# A nanobody against a Flavobacteriaceae DUF6922 protein

A tryptophan in a surface loop is the landmark of this site on the target, a DUF6922 domain-containing protein from Flavobacteriaceae. The binder is a 113-residue nanobody. All structures and binding effects here come from computation and would need confirming at the bench.

Target sequence: MKIVSLDLQSIPTVIFWDMDIKKISLNRDYKIIISRILMFTNKAYFDNNIKVLEKKFSVKKIISAVVESTDRISDEICSLLSQKYDITFNSKYSS

Starting nanobody: DVQLVESGGGLVQPGGSLRLSCAASESISSTDVMAWYRQGPGEQRELVAVIEGGGRIGYADSVKGRFTISRDNAKNMVYLLMSNLRPEDTAVYYCNRDPDDPWGQGTQVTVSS

Modelled complex:
Amino acid sequence: MKIVSLDLQSIPTVIFWDMDIKKISLNRDYKIIISRILMFTNKAYFDNNIKVLEKKFSVKKIISAVVESTDRISDEICSLLSQKYDITFNSKYSS
Amino acid sequence: DVQLVESGGGLVQPGGSLRLSCAASESISSTDVMAWYRQGPGEQRELVAVIEGGGRIGYADSVKGRFTISRDNAKNMVYLLMSNLRPEDTAVYYCNRDPDDPWGQGTQVTVSS
């Protein structure tokens, strides 16, 4: 899935199956928003999607969302994040 | 790894209907998020529909009102009922549970007059 911006109207609503899209807030819900975008990101779109996320969210917020995620983010995306930010994620959440 | 086998594709006319099936090799957990994807010629695989174990469902805007995802955990099955099919729905359809699980062969859906 490729994202263009963090305008909630432009993010595919299919990834927010458990929420009312009209009530989602970037400031309040940033952890779930980041986690869901990364859950449905592939290698082809990673560079694009991470740049869009970084325009709105600090690297610290992005890392915390991945670490705290209960969504399954692929091993490939976790590896790309680790390389980009020069960190190691806990493997308990990557499996 | 759970192996998933897609079936039910075919050639249909615009406005027609198909039901796709996804058979899982193991029990589907009540916490598993199951999804249908499709890949058109020369395109990336794109998310179509999601169903989580509690019954909450998400659809891509392009298929809302036309497609229905469902699951039968007792049979380890996930379904996609496609109605009012359009030529732009032509793709290979895949089901998936976990992005690190292997993809199946998919099932071809072709919508043509």
């Amino acid at each position: 899935m490729k994202i263009v911006s963090l305008d909630l109207q432009s993010i595919p609503t299919v990834i927010f199956w458990d929420m009312d899209i009209k009530k989602i807030s970037l400031n309040r819900d940033y952890k779930i928003i980041i986690s869901r975008i990364l859950m449905f990101t592939n290698k082809a779109y990673f560079d694009n999607n991470i740049k869009v996320l970084e325009k709105k969210f600090s690297v610290k917020k992005i890392i915390s969302a991945v670490v705290e995620s209960t969504d399954r983010i692929s091993d490939e995306i976790c590896s790309l994040l680790s390389q980009k930010y020069d960190i190691t994620f806990n493997s308990k959440y990557s499996s | 790894d759970v192996q998933l086998v897609e079936s039910g594709g075919g050639l249909v006319q615009p406005g027609g209907s198909l039901r796709l099936s996804c058979a899982a090799s193991e029990s589907i957990s009540s916490t598993d998020v199951m999804a249908w994807y499709r890949q058109g010629p020369g395109e990336q695989r794109e998310l179509v529909a999601v169903i989580e174990g509690g019954g909450r469902i998400g659809y891509a805007d392009s298929v809302k009102g036309r497609f229905t995802i469902s699951r039968d955990n007792a049979k380890n099955m996930v379904y996609l009922l496609m109605s009012n099919l359009r030529p732009e729905d032509t793709a290979v359809y895949y089901c998936n549970r976990d992005p690190d699980d292997p993809w199946g062969q998919g099932t071809q859906v072709t919508v043509s007059s």

Numbering is sequential along each chain, not by an antibody scheme. Initially, binder Val33, Val50 and Glu52 surround target Trp17, framework Leu47 rests on target Val14 and Phe40, and the CDR3 loop reaches target Arg72. Each round mutates the baseline, the best nanobody so far.

## The CDR2 and CDR3 contacts

Round 1 changes valine 50 to phenylalanine, isoleucine 57 to valine, aspartate 98 to threonine and aspartate 100 to glutamate. The predicted effect is strongly negative, and no reliable complex emerges. Both aspartates form salt bridges with target Arg72 in the baseline, while Val50 lies against target Trp17. Either patch could be disturbed.

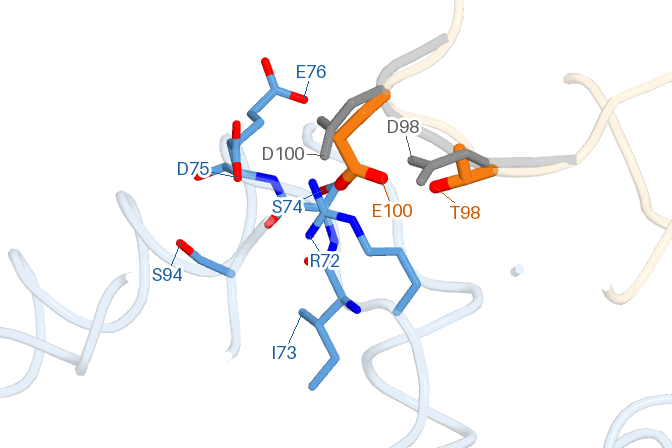
Aspartate 100 to glutamate and aspartate 98 to threonine, overlaid on the baseline pose near target Arg72 and Asp75, with old side chains gray, new ones orange and target residues blue. Here and below, any dashes link polar atoms that lie close in one sampled model; only those that persist from model to model count as bonds in the text.

Round 2 takes valine 50 to leucine, glycine 58 to leucine and tyrosine 59 to phenylalanine, with a strongly negative predicted effect. The placement becomes uncertain. Gly58 only grazes target Val14 and Trp17, but there may be no room for a leucine.

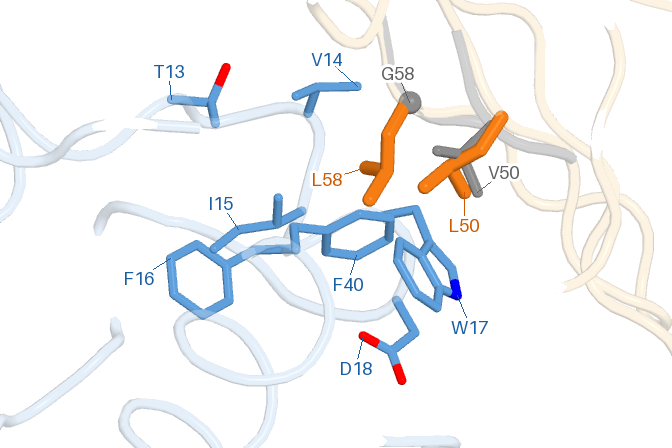
Valine 50 to leucine and glycine 58 to leucine, overlaid near target Val14, Trp17 and Phe40.

In round 3, glutamate 52 to leucine, isoleucine 57 to threonine and proline 99 to glutamate have a sharply negative predicted effect. Glu52 had rested on target Trp17, and Pro99 on target Arg72 and Ser74. Without a dependable pose, the cause stays open.

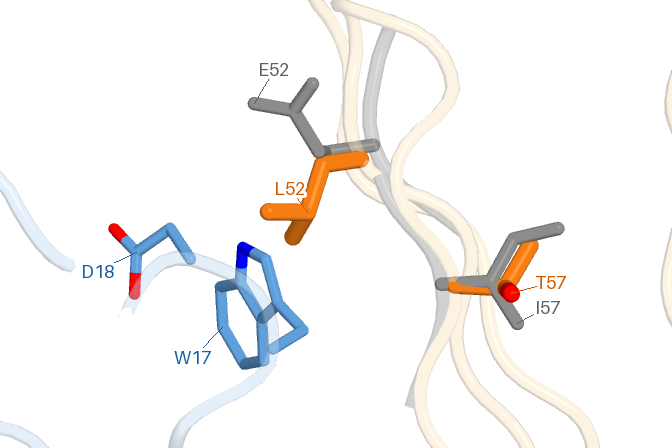
Glutamate 52 to leucine and isoleucine 57 to threonine, overlaid beside target Trp17 and Asp18.

Round 4 tests aspartate 100 to tyrosine alone. The predicted effect is negative, leaving the docking unresolved. Tyrosine removes a like-charge pairing with target Asp75, but cannot keep the salt bridge to target Arg72, which this baseline may need.

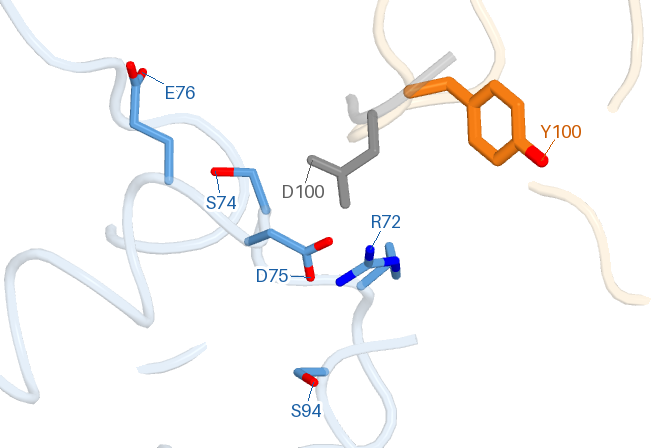
Aspartate 100 to tyrosine, overlaid near target Arg72, Ser74 and Asp75.

## The Val14 and Trp17 patch, and the CDR1 edge

Round 5 combines aspartate 32 to glutamate, glutamate 52 to alanine, arginine 56 to lysine and glycine 58 to serine. The predicted effect is positive, and all four enter the baseline. Ser58 hydrogen-bonds to the backbone of target Val14 and nestles against that residue and Trp17. Ala52 keeps its contact with the tryptophan, Lys56 shifts onto it from target Asp18, and Glu32 just reaches target Arg72. This round cannot apportion the credit.

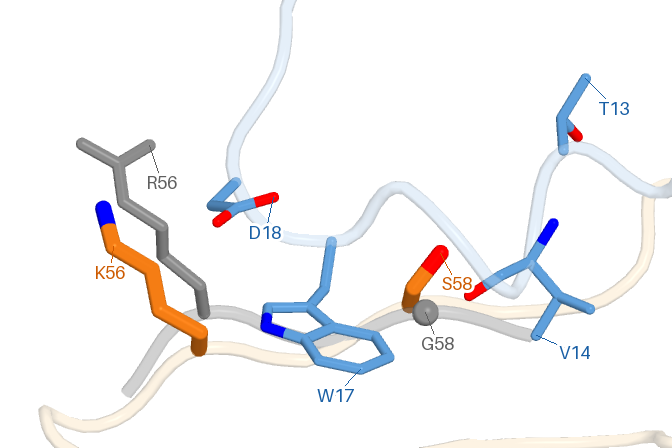
Glycine 58 to serine and arginine 56 to lysine beside target Val14, Trp17 and Asp18.

Round 6 changes valine 50 to methionine, lysine 56 to tyrosine, isoleucine 57 to methionine and serine 58 to tyrosine. A large negative effect is predicted, with no trustworthy pose. Ser58's small hydroxyl side chain is gone, and the added bulk probably crowds target Val14 and Trp17.

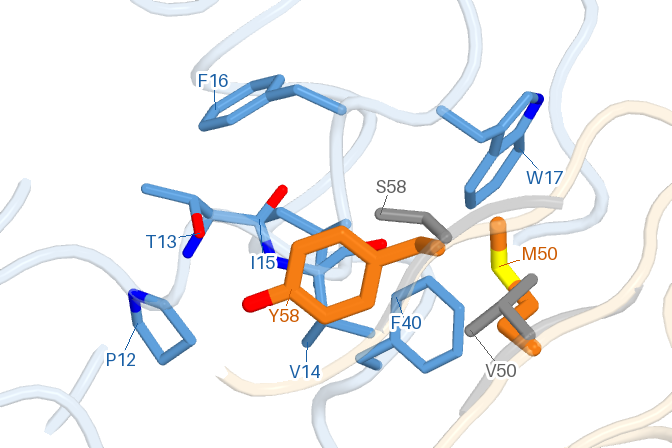
Valine 50 to methionine and serine 58 to tyrosine, overlaid near target Val14 and Trp17.

For round 7, glutamate 32 to tryptophan, the predicted effect is about neutral, so Glu32 stays. The ring lies against target Arg72, which the glutamate only brushed. Aromatic rings often pair well with arginine, but here the extra contact brings no clear benefit.

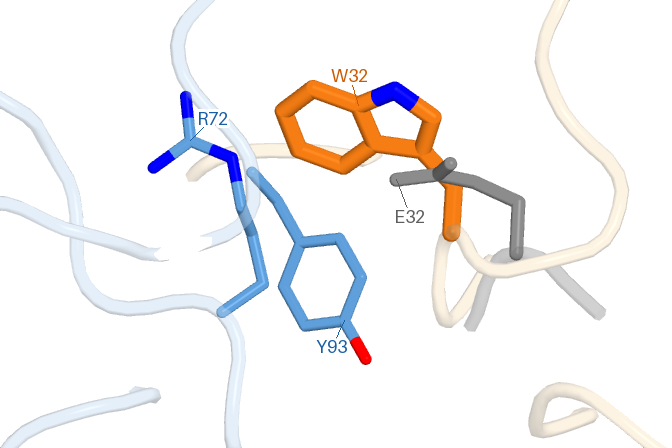
Glutamate 32 to tryptophan near target Arg72 and Tyr93.

Round 8 returns serine 58 to glycine, and the predicted effect is negative. The hydrogen bond to target Val14 disappears, and contact with Val14 and Trp17 fades. This single reversal shows that the serine contributes, probably by offering a hydroxyl in a tight space.

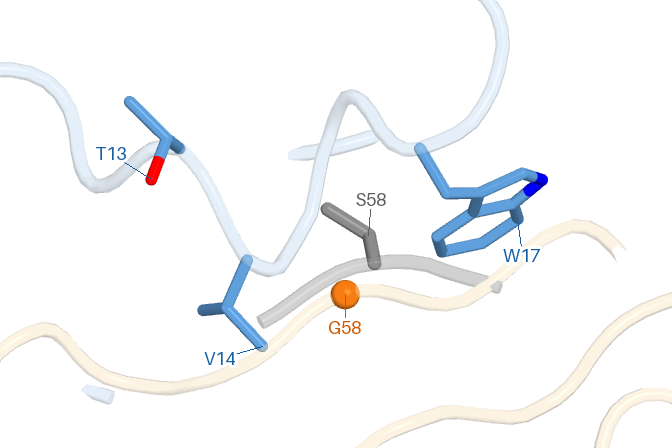
Serine 58 to glycine beside target Thr13, Val14 and Trp17.

## The Phe40 and Arg72 surface and its neighbours

Round 9 changes aspartate 98 to glycine. Its predicted effect is positive, and Gly98 is carried forward. The salt bridge to target Arg72 and the contact with target Ser74 are lost, while binder Pro99 gains contacts with target Thr41 and Asn42. Glycine's flexibility may let CDR3 settle more comfortably.

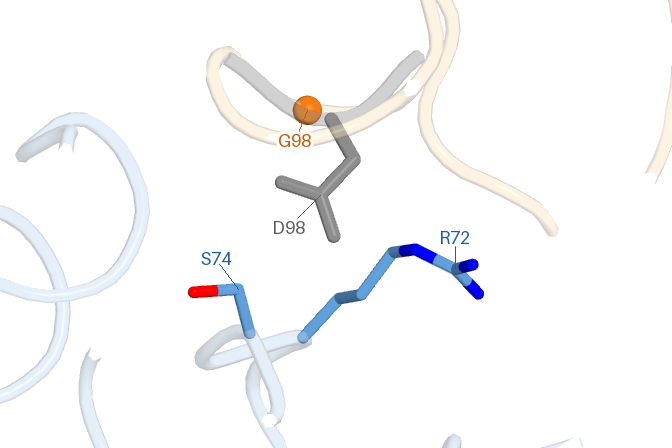
Aspartate 98 to glycine near target Arg72 and Ser74.

Round 10 brings isoleucine 57 to tyrosine, serine 58 to isoleucine, tyrosine 59 to methionine and aspartate 101 to glutamate. The prediction is strongly negative, and no convincing complex forms. Isoleucine cannot supply Ser58's hydrogen bond to target Val14, and lengthening Asp101 might upset its salt bridge with target Arg72.

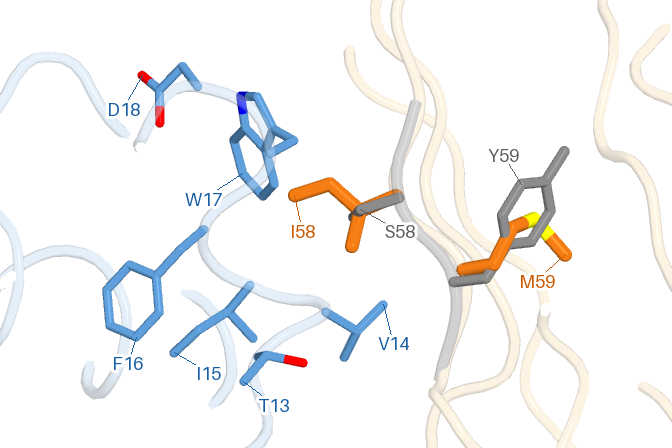
Serine 58 to isoleucine and tyrosine 59 to methionine, overlaid near target Val14 and Trp17.

In round 11, isoleucine 28 to leucine, proline 99 to glutamate and aspartate 100 to tyrosine give a positive predicted effect, and all join the baseline. Glu99 stays against target Phe40 and Thr41 and adds a backbone-to-backbone hydrogen bond with target Met39, using an amide hydrogen that proline lacks. Tyr100 trades the aspartate's hydrogen bonds with target Lys43 and Ser74 for one to the backbone of target Tyr93, and lies against Arg72, Ser74 and Tyr93. Leu28 makes no lasting contact. The same tyrosine was unfavorable in round 4, so its value seems to depend on its neighbours.

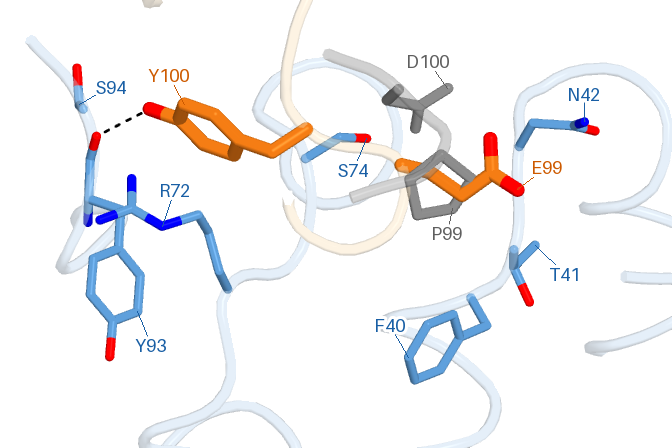
Aspartate 100 to tyrosine and proline 99 to glutamate, with the old binder overlaid, near target Phe40, Arg72 and Tyr93.

Round 12 changes threonine 31 to aspartate, alanine 52 to proline and tyrosine 100 to aspartate. The predicted effect is heavily negative. Asp100 forms a salt bridge with target Arg72 but loses target Tyr93. Pro52 still meets target Trp17, though binder Lys56 no longer does, and position 31 remains outside the interface. The salt bridge apparently cannot offset these changes.

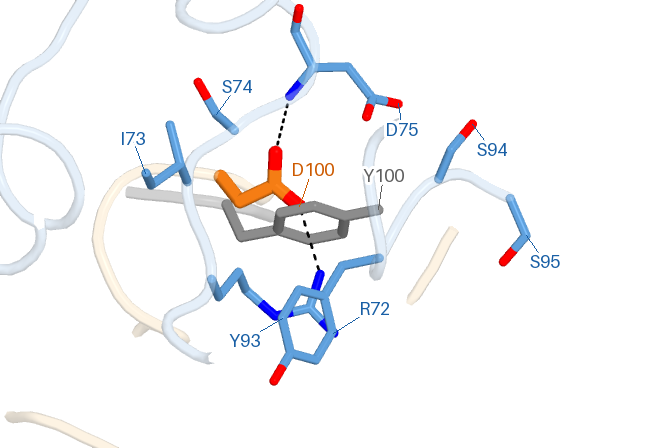
Tyrosine 100 to aspartate near target Arg72, Ser74 and Tyr93.

With serine 29 to leucine, glutamate 99 to aspartate and tyrosine 100 to aspartate, round 13 has a strongly negative predicted effect. Asp99 preserves the backbone bond to target Met39, and Leu29 makes no steady contact. Suspicion falls on Asp100, which pairs with target Arg72 but gives up the ring's packing.

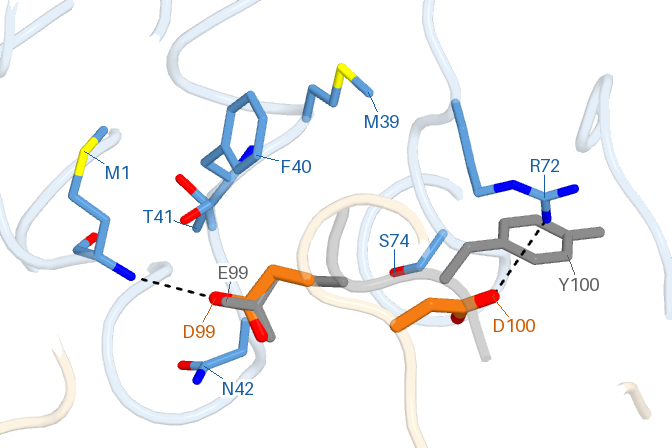
Glutamate 99 to aspartate and tyrosine 100 to aspartate near target Met39, Phe40 and Arg72.

Round 14 combines serine 29 to leucine, alanine 52 to glutamate, glycine 98 to proline and tyrosine 100 to aspartate. The predicted effect is again strongly negative. The nanobody docks differently, with none of these residues steadily touching the target, so contacts with target Trp17 and Tyr93 at positions 52 and 100 are lost. Proline may stiffen CDR3 unfavorably.

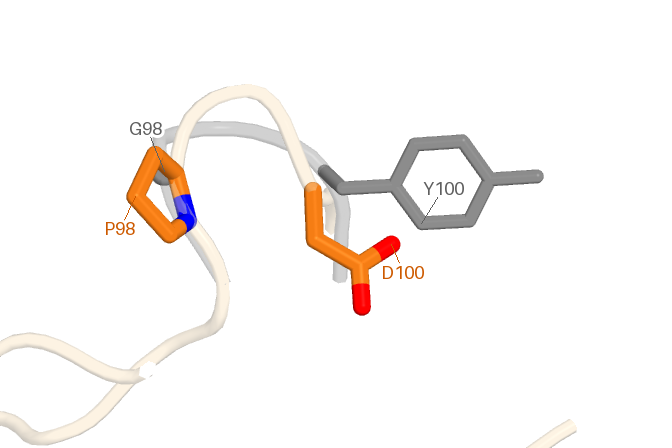
Tyrosine 100 to aspartate and glycine 98 to proline, with the old binder overlaid and no target residue close enough to draw.

Round 15 makes serine 58 to alanine, glycine 98 to valine, glutamate 99 to tryptophan and tyrosine 100 to glutamine. Together they have a large negative predicted effect. Val98 gains packing against target Met39 and Phe40, but the hydrogen bonds to the target backbone at Val14, Met39 and Tyr93 all vanish. Trp99 only skims the surface, and Gln100 retains just target Arg72.

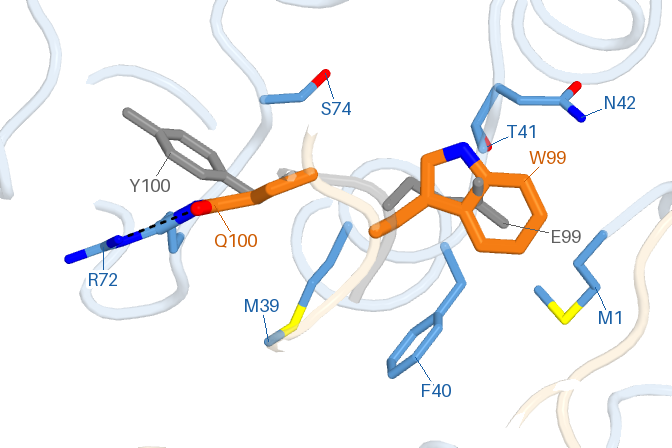
Tyrosine 100 to glutamine and glutamate 99 to tryptophan near target Met39, Phe40 and Arg72.

Round 16 changes valine 33 to alanine, serine 58 to leucine, glutamate 99 to tyrosine and tyrosine 100 to aspartate. The predicted effect is strongly negative, with no settled pose. Val33 had spanned target Trp17 and Met39, and the other three residues had each hydrogen-bonded to the target backbone, so several supports are disturbed at once.

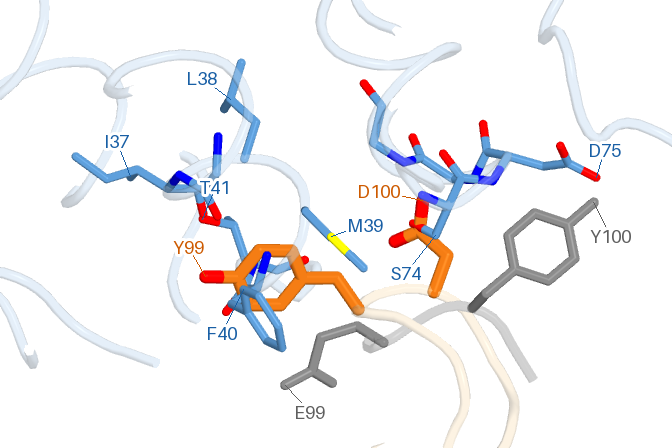
Glutamate 99 to tyrosine and tyrosine 100 to aspartate, overlaid near target Met39, Phe40 and Ser74.

## The face of Trp17

Round 17 tests alanine 52 to threonine alone, and the predicted effect is strongly negative. Threonine still touches target Trp17, but a salt bridge between binder Glu32 and target Arg72 is lost. The branched side chain may nudge the nanobody aside, though the contacts do not fully explain so large a drop.

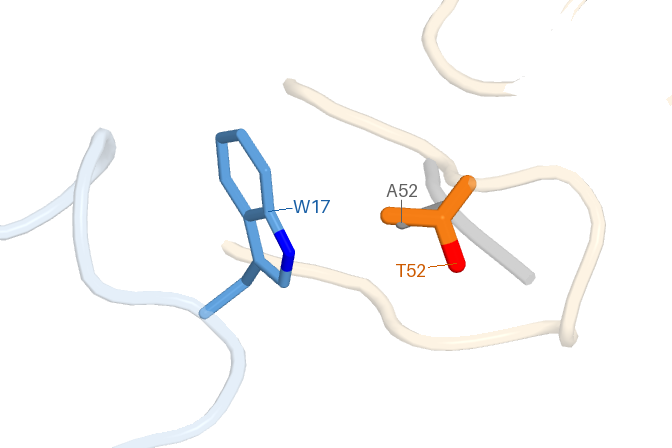
Alanine 52 to threonine beside target Trp17.

## The whole interface

The best design is the round 11 baseline, which carries the mutations from rounds 5, 9 and 11. It is predicted to be far better than the start, with a confidently modelled interface.

Final nanobody: DVQLVESGGGLVQPGGSLRLSCAASESLSSTEVMAWYRQGPGEQRELVAVIAGGGKISYADSVKGRFTISRDNAKNMVYLLMSNLRPEDTAVYYCNRGEYDPWGQGTQVTVSS

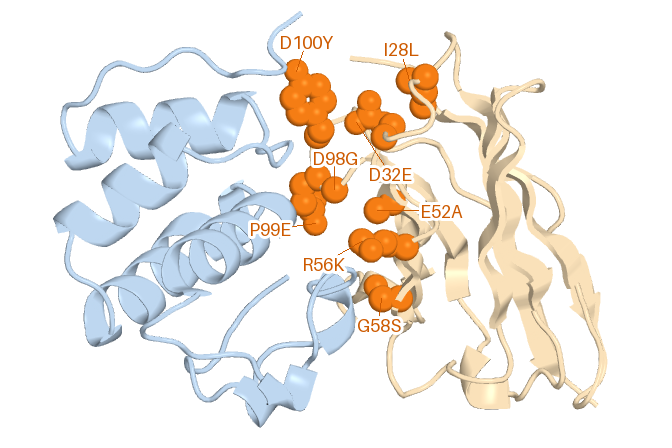
The final complex, with the target pale blue, the binder pale orange and side chains that differ from the start as orange spheres.

Around target Trp17, the predictions favor compact binder residues: Val33, Val50 and Ala52, with Lys56 alongside. Position 58 favors serine, whose hydroxyl can reach the backbone of target Val14. Binder Tyr37 and Leu47 cover target Phe40.

In CDR3, they favor glycine at 98, glutamate at 99 with its backbone bonded to target Met39 and, in that setting, tyrosine at 100 against target Arg72 and Tyr93. Binder Glu32 supplies a salt bridge to that arginine.

They disfavor threonine at 52 and glycine at 58. Larger residues at 50 or 58, and replacing Tyr100 with aspartate to gain a salt bridge, also look best avoided, although these appear only alongside other mutations.